# A helical minibinder for an eL8/eL30-family protein

The target is a ribosomal protein eL8/eL30/eS12/Gadd45 domain-containing protein from the Terrabacteria group.

Target sequence: MDRILSNLGLAKRSGKIVSGAEMVIEGLRNNTVYLVFLASDTEKNTTKRISDKTTFYEVSLNKNYTSNDLSQAIGGKNVHVIGIMDRGFAKLLKE

Starting binder, 88 residues: SAAERALRRAEESLARSKLRAELYKRRKALEYEELKRNGKFSKGGEREFLEKVEHTKEHGKREIKDMEETVKRRREAVRRSERGEPPQ

A model of the two together, with the target as the first chain:
């Protein structure tokens, strides 16, 4: 398993993520999300919406993984957007 | 109360986003002037820069409007809580 995806799974098990566009946007607004994963195969309107918000809030955006990759990493289904709620995990996941 | 805490959080988030939008405008204006003064724009780069800045400003306005709607709803929730509480 990819090192980033493995650590993403660890972040999930540690209770340090949120998933779904609305939860991630809330975290951006509350300054509690420090890194966002957006599935590379997300439809255009959602991609634009999330990309615009991460740009506005100056939060890093990773688009390197498909929905299937992200879903398998955190044990979910149809996962398209993940927010990292811990600065340590965010640093780990950016390398 | 839970309703009052939710309202306070929404108000704080709104204030931060308004400040962020204002600081963004000022920072990009300074960045633009520096790039233009130093002749650092590539062909088409000045237009691309300005278009991206305008896009982000427009998005920020919509984001703030959406957040203002949230604050309005949470204020009403506090009012309903105050009206709906049983007598002491």

The site on the target centers on the aromatic residues F56 and Y57. Around them lie the helical residues E26, R29, N30, K48, D52, K53 and T55, and the loop residues N31 and E58.

The binder approaches with two helices. From helix 1, S13 and R16 hydrogen-bond to the backbone of target R29, and S17, R20 and A21 meet the aromatic pair, while R20 and R27 form salt bridges with target E58. From helix 2, H55 and H59 lie against target D52, M67 rests on target R29, and E63 pairs with target R29 and K53.

All structures and changes in binding described here are calculated, and none has been measured. Each trial alters the reference, the best design up to that point.

## Trial 1: S17N, E63M, D66E

With S17N, E63M and D66E, predicted affinity falls steeply. The variant has no reliable pose, so its contacts are unknown. Methionine cannot form the salt bridges that E63 makes with target R29 and K53, a plausible cause, although the substitutions cannot be judged separately.

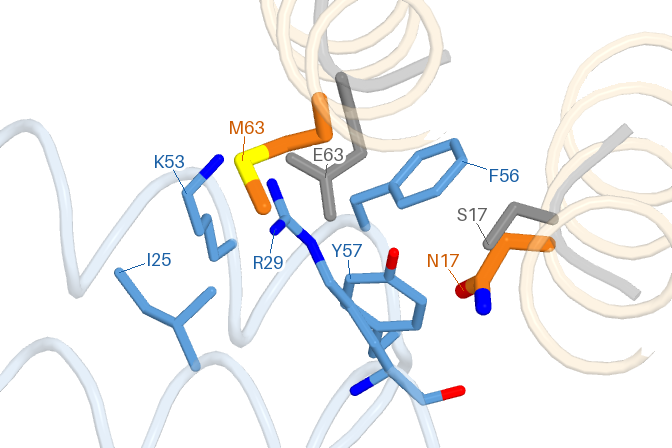
E63M and S17N laid onto the reference pose near target R29, K53, F56 and Y57, with old side chains gray, new ones orange and target residues blue. The close-ups each come from a single predicted structure, whose polar contacts are dashed; only those that persist from model to model count as bonds in the text.

## Trial 2: R9Q, S13N, K57I

The combination of R9Q, S13N and K57I ranks higher and becomes the reference. In helix 1, Q9 rests on target N30, where R9 had no lasting contact. N13 preserves serine's packing on target R29 and hydrogen bond to N30, but drops the bond to the R29 backbone. Position 57, in helix 2, stays off the target. Removing positive charge near a basic patch may help, but no single substitution can be credited.

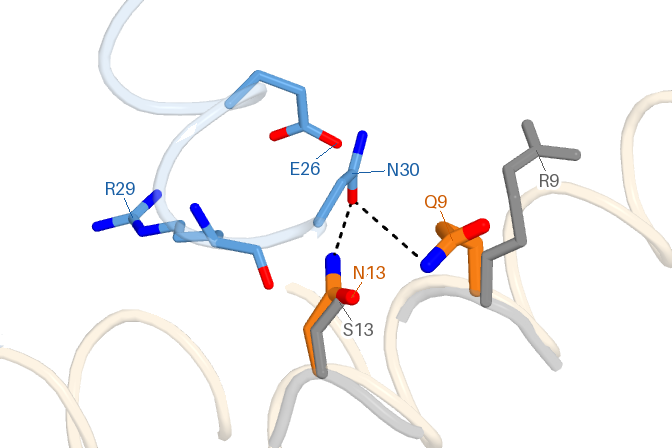
S13N and R9Q beside target E26, R29 and N30.

## Trial 3: L50K

L50K leaves computed binding about level and is not kept. Neither side chain at this helix 2 position engages the target, which probably explains the tolerance for a new charge.

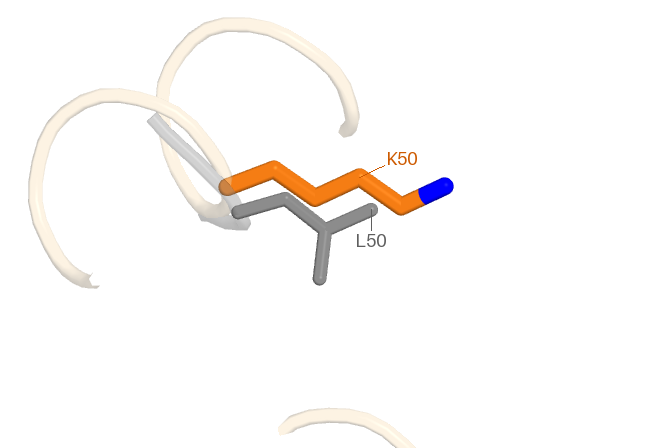
L50K, with no target residue near enough to draw.

## Trial 4: S17D, R20Y, H59A

Together, S17D, R20Y and H59A are strongly disfavored by the calculation. D17 retains serine's contacts with target F56 and Y57. Y20 still covers both rings, but loses arginine's bond to the Y57 backbone and offers target E58 a hydrogen bond instead of a salt bridge. A59 touches target D52 but no longer K53. Lost contacts and a carboxylate crowded against the rings could each contribute.

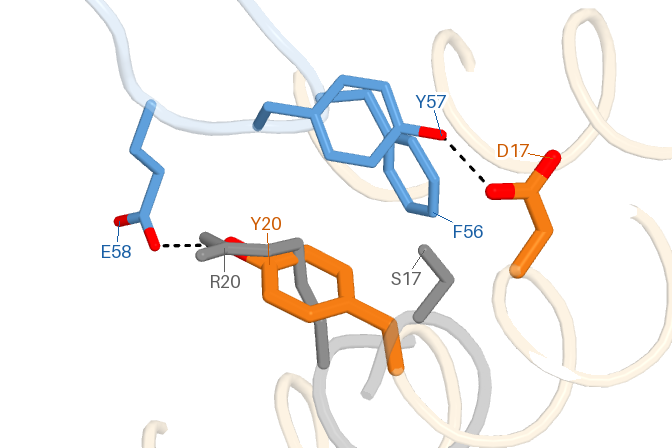
R20Y and S17D at target F56, Y57 and E58.

## Trial 5: S17T

S17T ranks alongside the reference, which stands. Threonine keeps the hydrogen bond to target Y57 and adds packing on that ring, while binder Q9 and N13 let go of target N30. Either small hydroxyl side chain appears to fit.

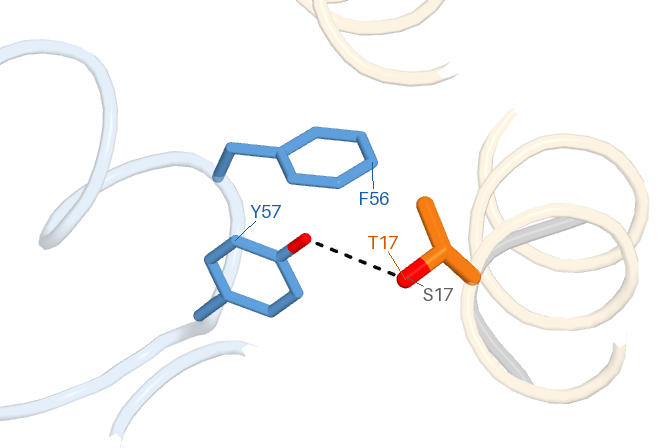
S17T next to target F56 and Y57.

## Trial 6: R16T, R20M, R74L

R16T, R20M and R74L make the modelled interaction much weaker. The binder shifts: T16 lies on target T32 and M85, M20 leaves the aromatic pair for target E26, and L74 loses arginine's glancing contact with E26. The hydrogen bonds from R16 and R20 to the target backbone are gone, and they may have helped hold helix 1 in register.

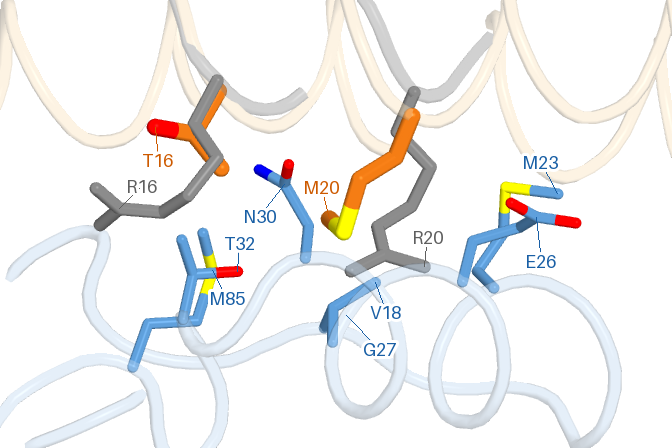
R20M and R16T near target E26, T32 and M85, with the old binder laid onto the new pose.

## Trial 7: R16Q, A21L, R27N

Computed binding goes down with R16Q, A21L and R27N. Q16 hydrogen-bonds to target N31 instead of the R29 backbone, and L21 sits on target F56 as alanine did. N27, shorter and uncharged, gives up the salt bridge to target E58. The extra bulk at position 21 evidently does not make up for the polar contacts lost, and may itself be a burden.

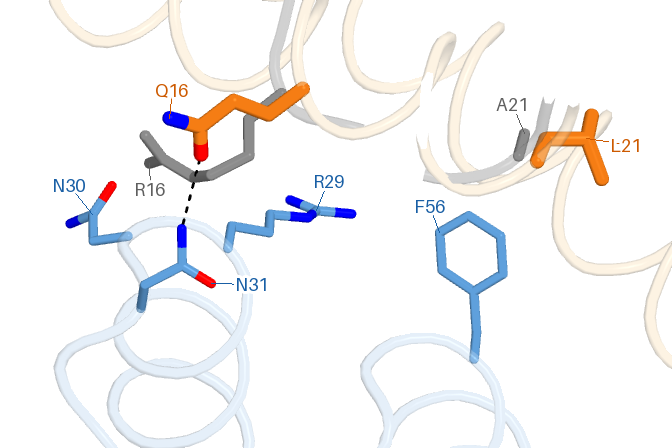
R16Q and A21L with target R29, N30, N31 and F56.

## Trial 8: D66A

Predicted affinity hardly moves with D66A, and aspartate stays. Both side chains only graze target R29 from helix 2, so this carboxylate seems to add little in the current reference.

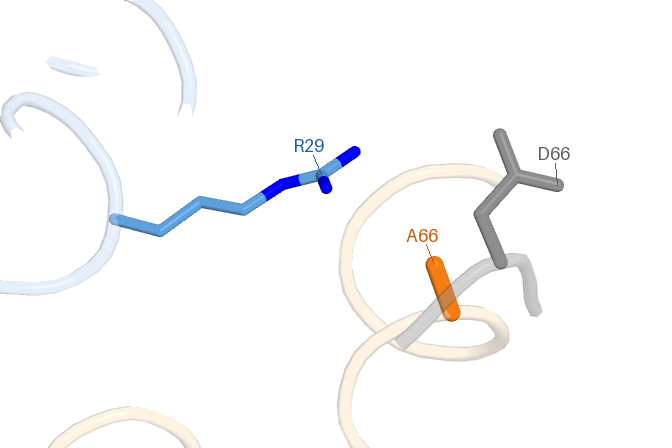
D66A near target R29.

## Trial 9: H59D

H59D ranks lower. Histidine lay against target D52 and K53. Aspartate gains a salt bridge with K53, but also places its negative charge beside D52. Repulsion and the cost of stripping water from a carboxylate probably outweigh the new ion pair.

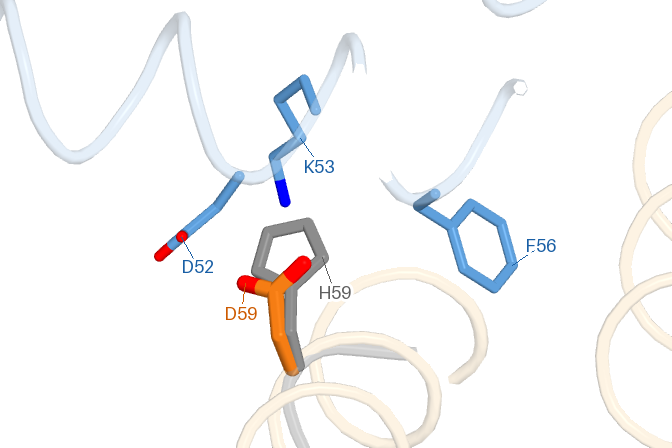
H59D with target D52, K53 and F56.

## Trial 10: R16D, S17Q, M67Q

The calculation heavily disfavors R16D, S17Q and M67Q as a set, and finds no dependable pose. Aspartate cannot donate a hydrogen bond to the backbone of target R29 as R16 does, and glutamine may be too long for serine's place beside target F56 and Y57. The share due to M67Q is unknown.

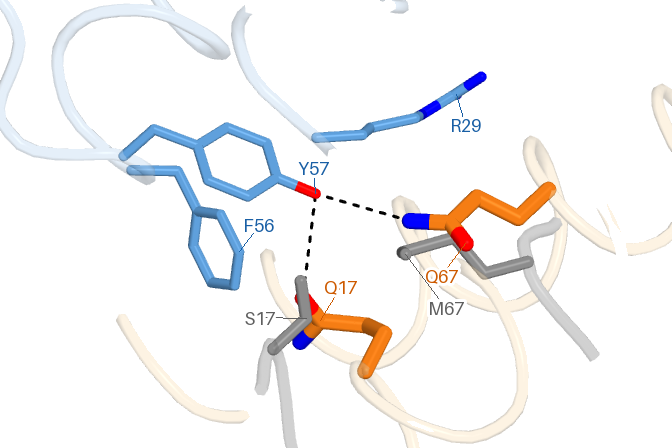
S17Q and M67Q near target R29, F56 and Y57.

## Trial 11: M67W

With M67W, the modelled interaction gets weaker. Tryptophan packs on target R29, as methionine did, and adds a hydrogen bond to Y57. However, binder N13 leaves target R29 and N30 for N31, and Q9 also parts from N30. The large, rigid ring seems to be accommodated at the expense of helix 1.

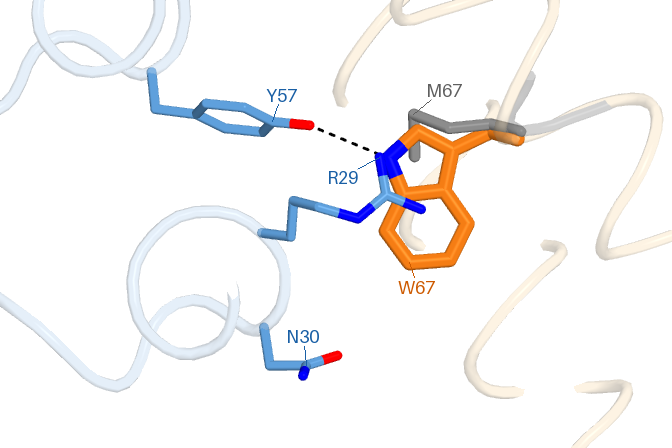
M67W by target R29, N30 and Y57, with the old binder laid onto the new pose.

## Trial 12: R20Q, G60A, M67Q

R20Q, G60A and M67Q leave predicted affinity essentially unchanged and are not carried forward. Q20 still packs on target F56 and Y57, bonds to the backbone at F56 rather than Y57, and replaces the E58 salt bridge with a hydrogen bond. A60 rests on target F56, which glycine only brushed. Q67 stays on target R29 and bonds to Y57. Glutamine appears able to do much of arginine's job, though gains and losses may be cancelling.

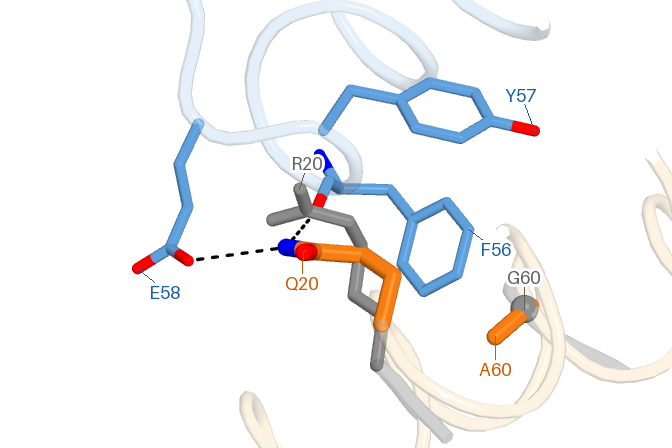
R20Q and G60A against target F56, Y57 and E58.

## Trial 13: A21L, G60T, M67Q

Computed binding drops sharply with A21L, G60T and M67Q, and no trustworthy pose emerges. M67Q was tolerated in the previous combination, which turns suspicion toward the other substitutions. Binder A21 and G60 both face target F56, so enlarging both may leave too little room for its ring.

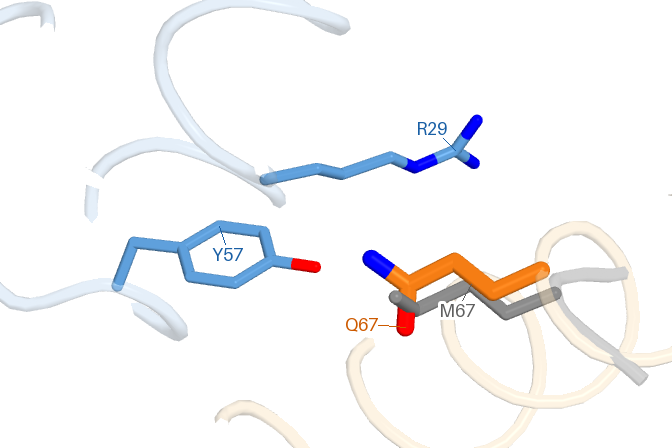
M67Q near target R29 and Y57, with the variant laid onto the reference pose.

## Trial 14: R16L, E63D, R74M

The variant carrying R16L, E63D and R74M ranks far lower. L16 only skims target N31 and cannot replace arginine's bond to the R29 backbone, while M74 is out of contact. D63 keeps the salt bridges to target R29 and K53 and the bond to Y57, but loses glutamate's packing on K53, F56 and Y57. Length may therefore matter at position 63 as well as charge, though the loss of R16 could also account for the result.

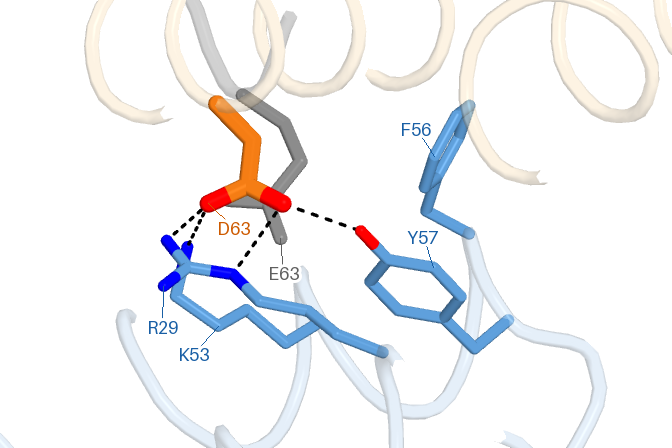
E63D among target R29, K53, F56 and Y57.

## Trial 15: R20P

Predicted affinity falls with R20P. Arginine spanned target F56, Y57 and E58, whereas proline makes no lasting contact. Proline also lacks the backbone NH needed for helical hydrogen bonding, so strain in helix 1 may add to the cost.

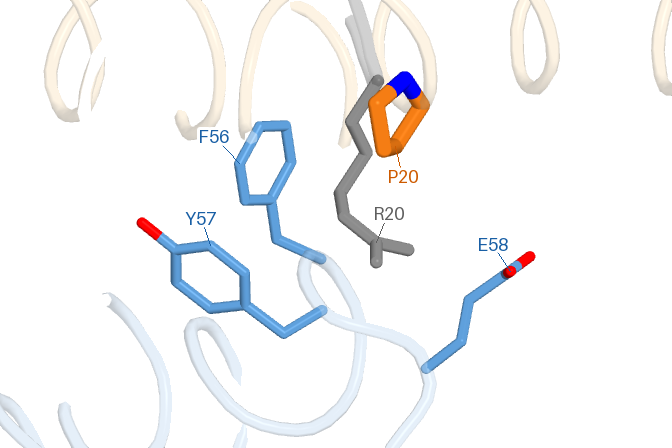
R20P opposite target F56, Y57 and E58.

## Trial 16: N13V, R20V, E63R

N13V, R20V and E63R greatly weaken the modelled interaction, and the binder cannot be placed with confidence. The valine side chains cannot make the hydrogen bonds of N13 and R20. In the reference pose, R63 would bring a positive charge up to target R29 and K53. Any of these changes could be damaging.

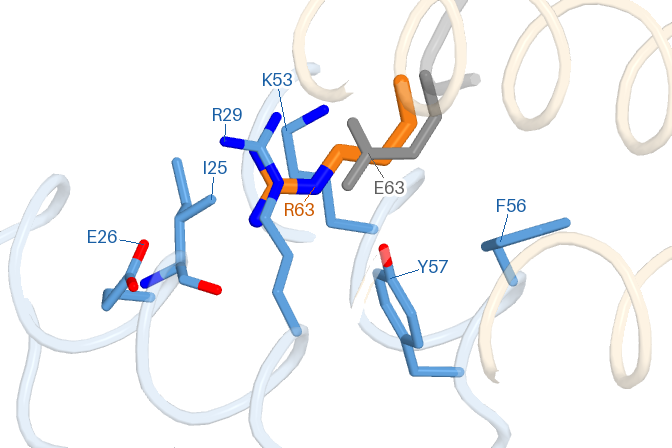
E63R near target R29, K53, F56 and Y57, with the variant laid onto the reference pose.

## Trial 17: H59L

H59L is favored by the calculation and becomes the reference. Leucine packs on target D52 and T55, where histidine lay on D52 and K53. In helix 1, N13 switches from target N30 to E26, R20 bonds to target N31, and Y24 settles on target E58. Leucine suits a helix and can cover the nonpolar parts of D52 and T55 without burying a charge, which may explain why it outranks both histidine and aspartate.

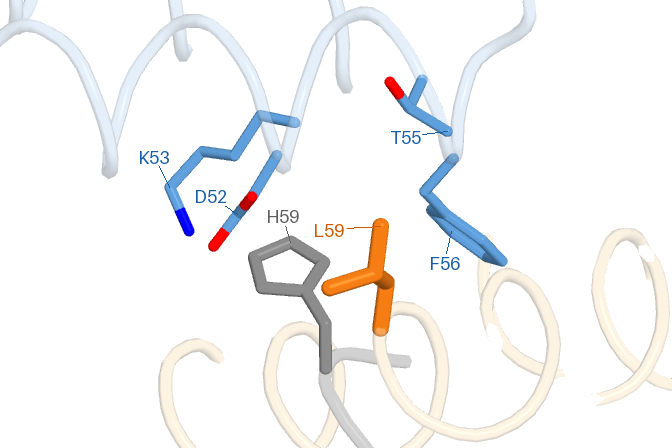
H59L with target D52, K53, T55 and F56.

## Trial 18: E46Q

E46Q has no appreciable effect on computed binding and is not adopted. This helix 2 position makes no lasting target contact with either side chain, consistent with its charge mattering little.

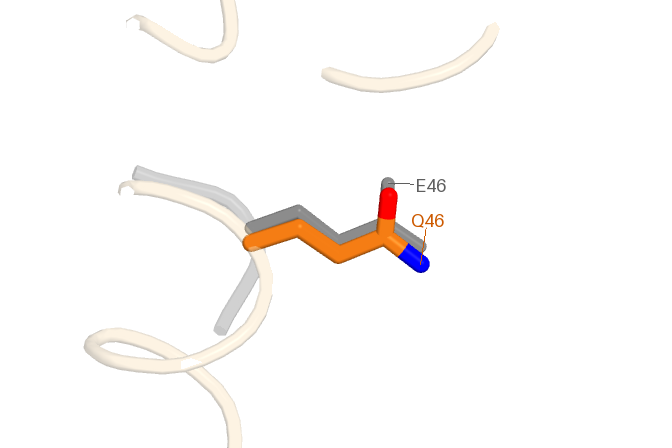
E46Q, with no target residue close enough to show.

## The resulting design

The best design carries R9Q, S13N, K57I and H59L. Its predicted affinity is far above that of the starting binder, and its interface is modelled with confidence.

Final sequence: SAAERALRQAEENLARSKLRAELYKRRKALEYEELKRNGKFSKGGEREFLEKVEHTIELGKREIKDMEETVKRRREAVRRSERGEPPQ

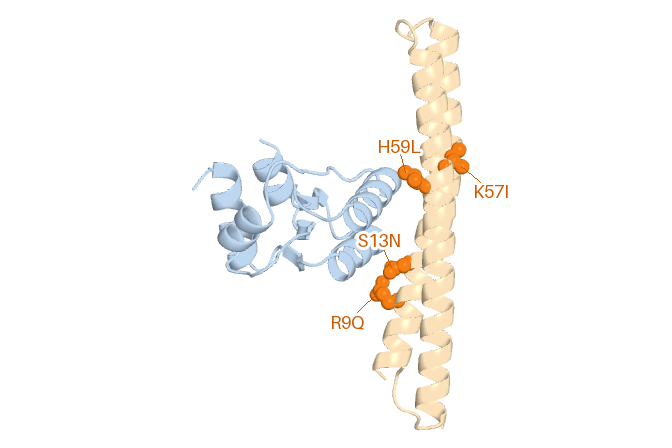
The final complex, with the target pale blue, the binder pale orange and the side chains that differ from the start as orange spheres.

## What the predictions favor

The modelled interface is built around target F56, Y57 and R29. Binder E63 lies at its center, pairing with target R29 and K53 while packing on both rings. Glutamate is the best-supported choice here: every replacement ranks far lower, although each is accompanied by other substitutions.

Along helix 1, the predictions favor long side chains that donate hydrogen bonds to the target backbone: arginine at 16, and arginine or possibly glutamine at 20. Binder R27 supplies a positive partner for target E58. Position 17 suits serine or threonine, bonded to target Y57. Q9, N13 and I57 are supported only as a group, and of these only N13 remains in steady contact with the target.

Along helix 2, the clearest preference is for leucine at 59, over target D52 and T55. Position 67 suits a flexible side chain on target R29, methionine or perhaps glutamine. Positions 46, 50 and 66 tolerate the substitutions tried, although D66 pairs with target K53 in the final model.

The calculations argue against aspartate at 59, tryptophan at 67 and proline at 20. Less directly, they warn against adding bulk at both 21 and 60, where small residues leave room for target F56.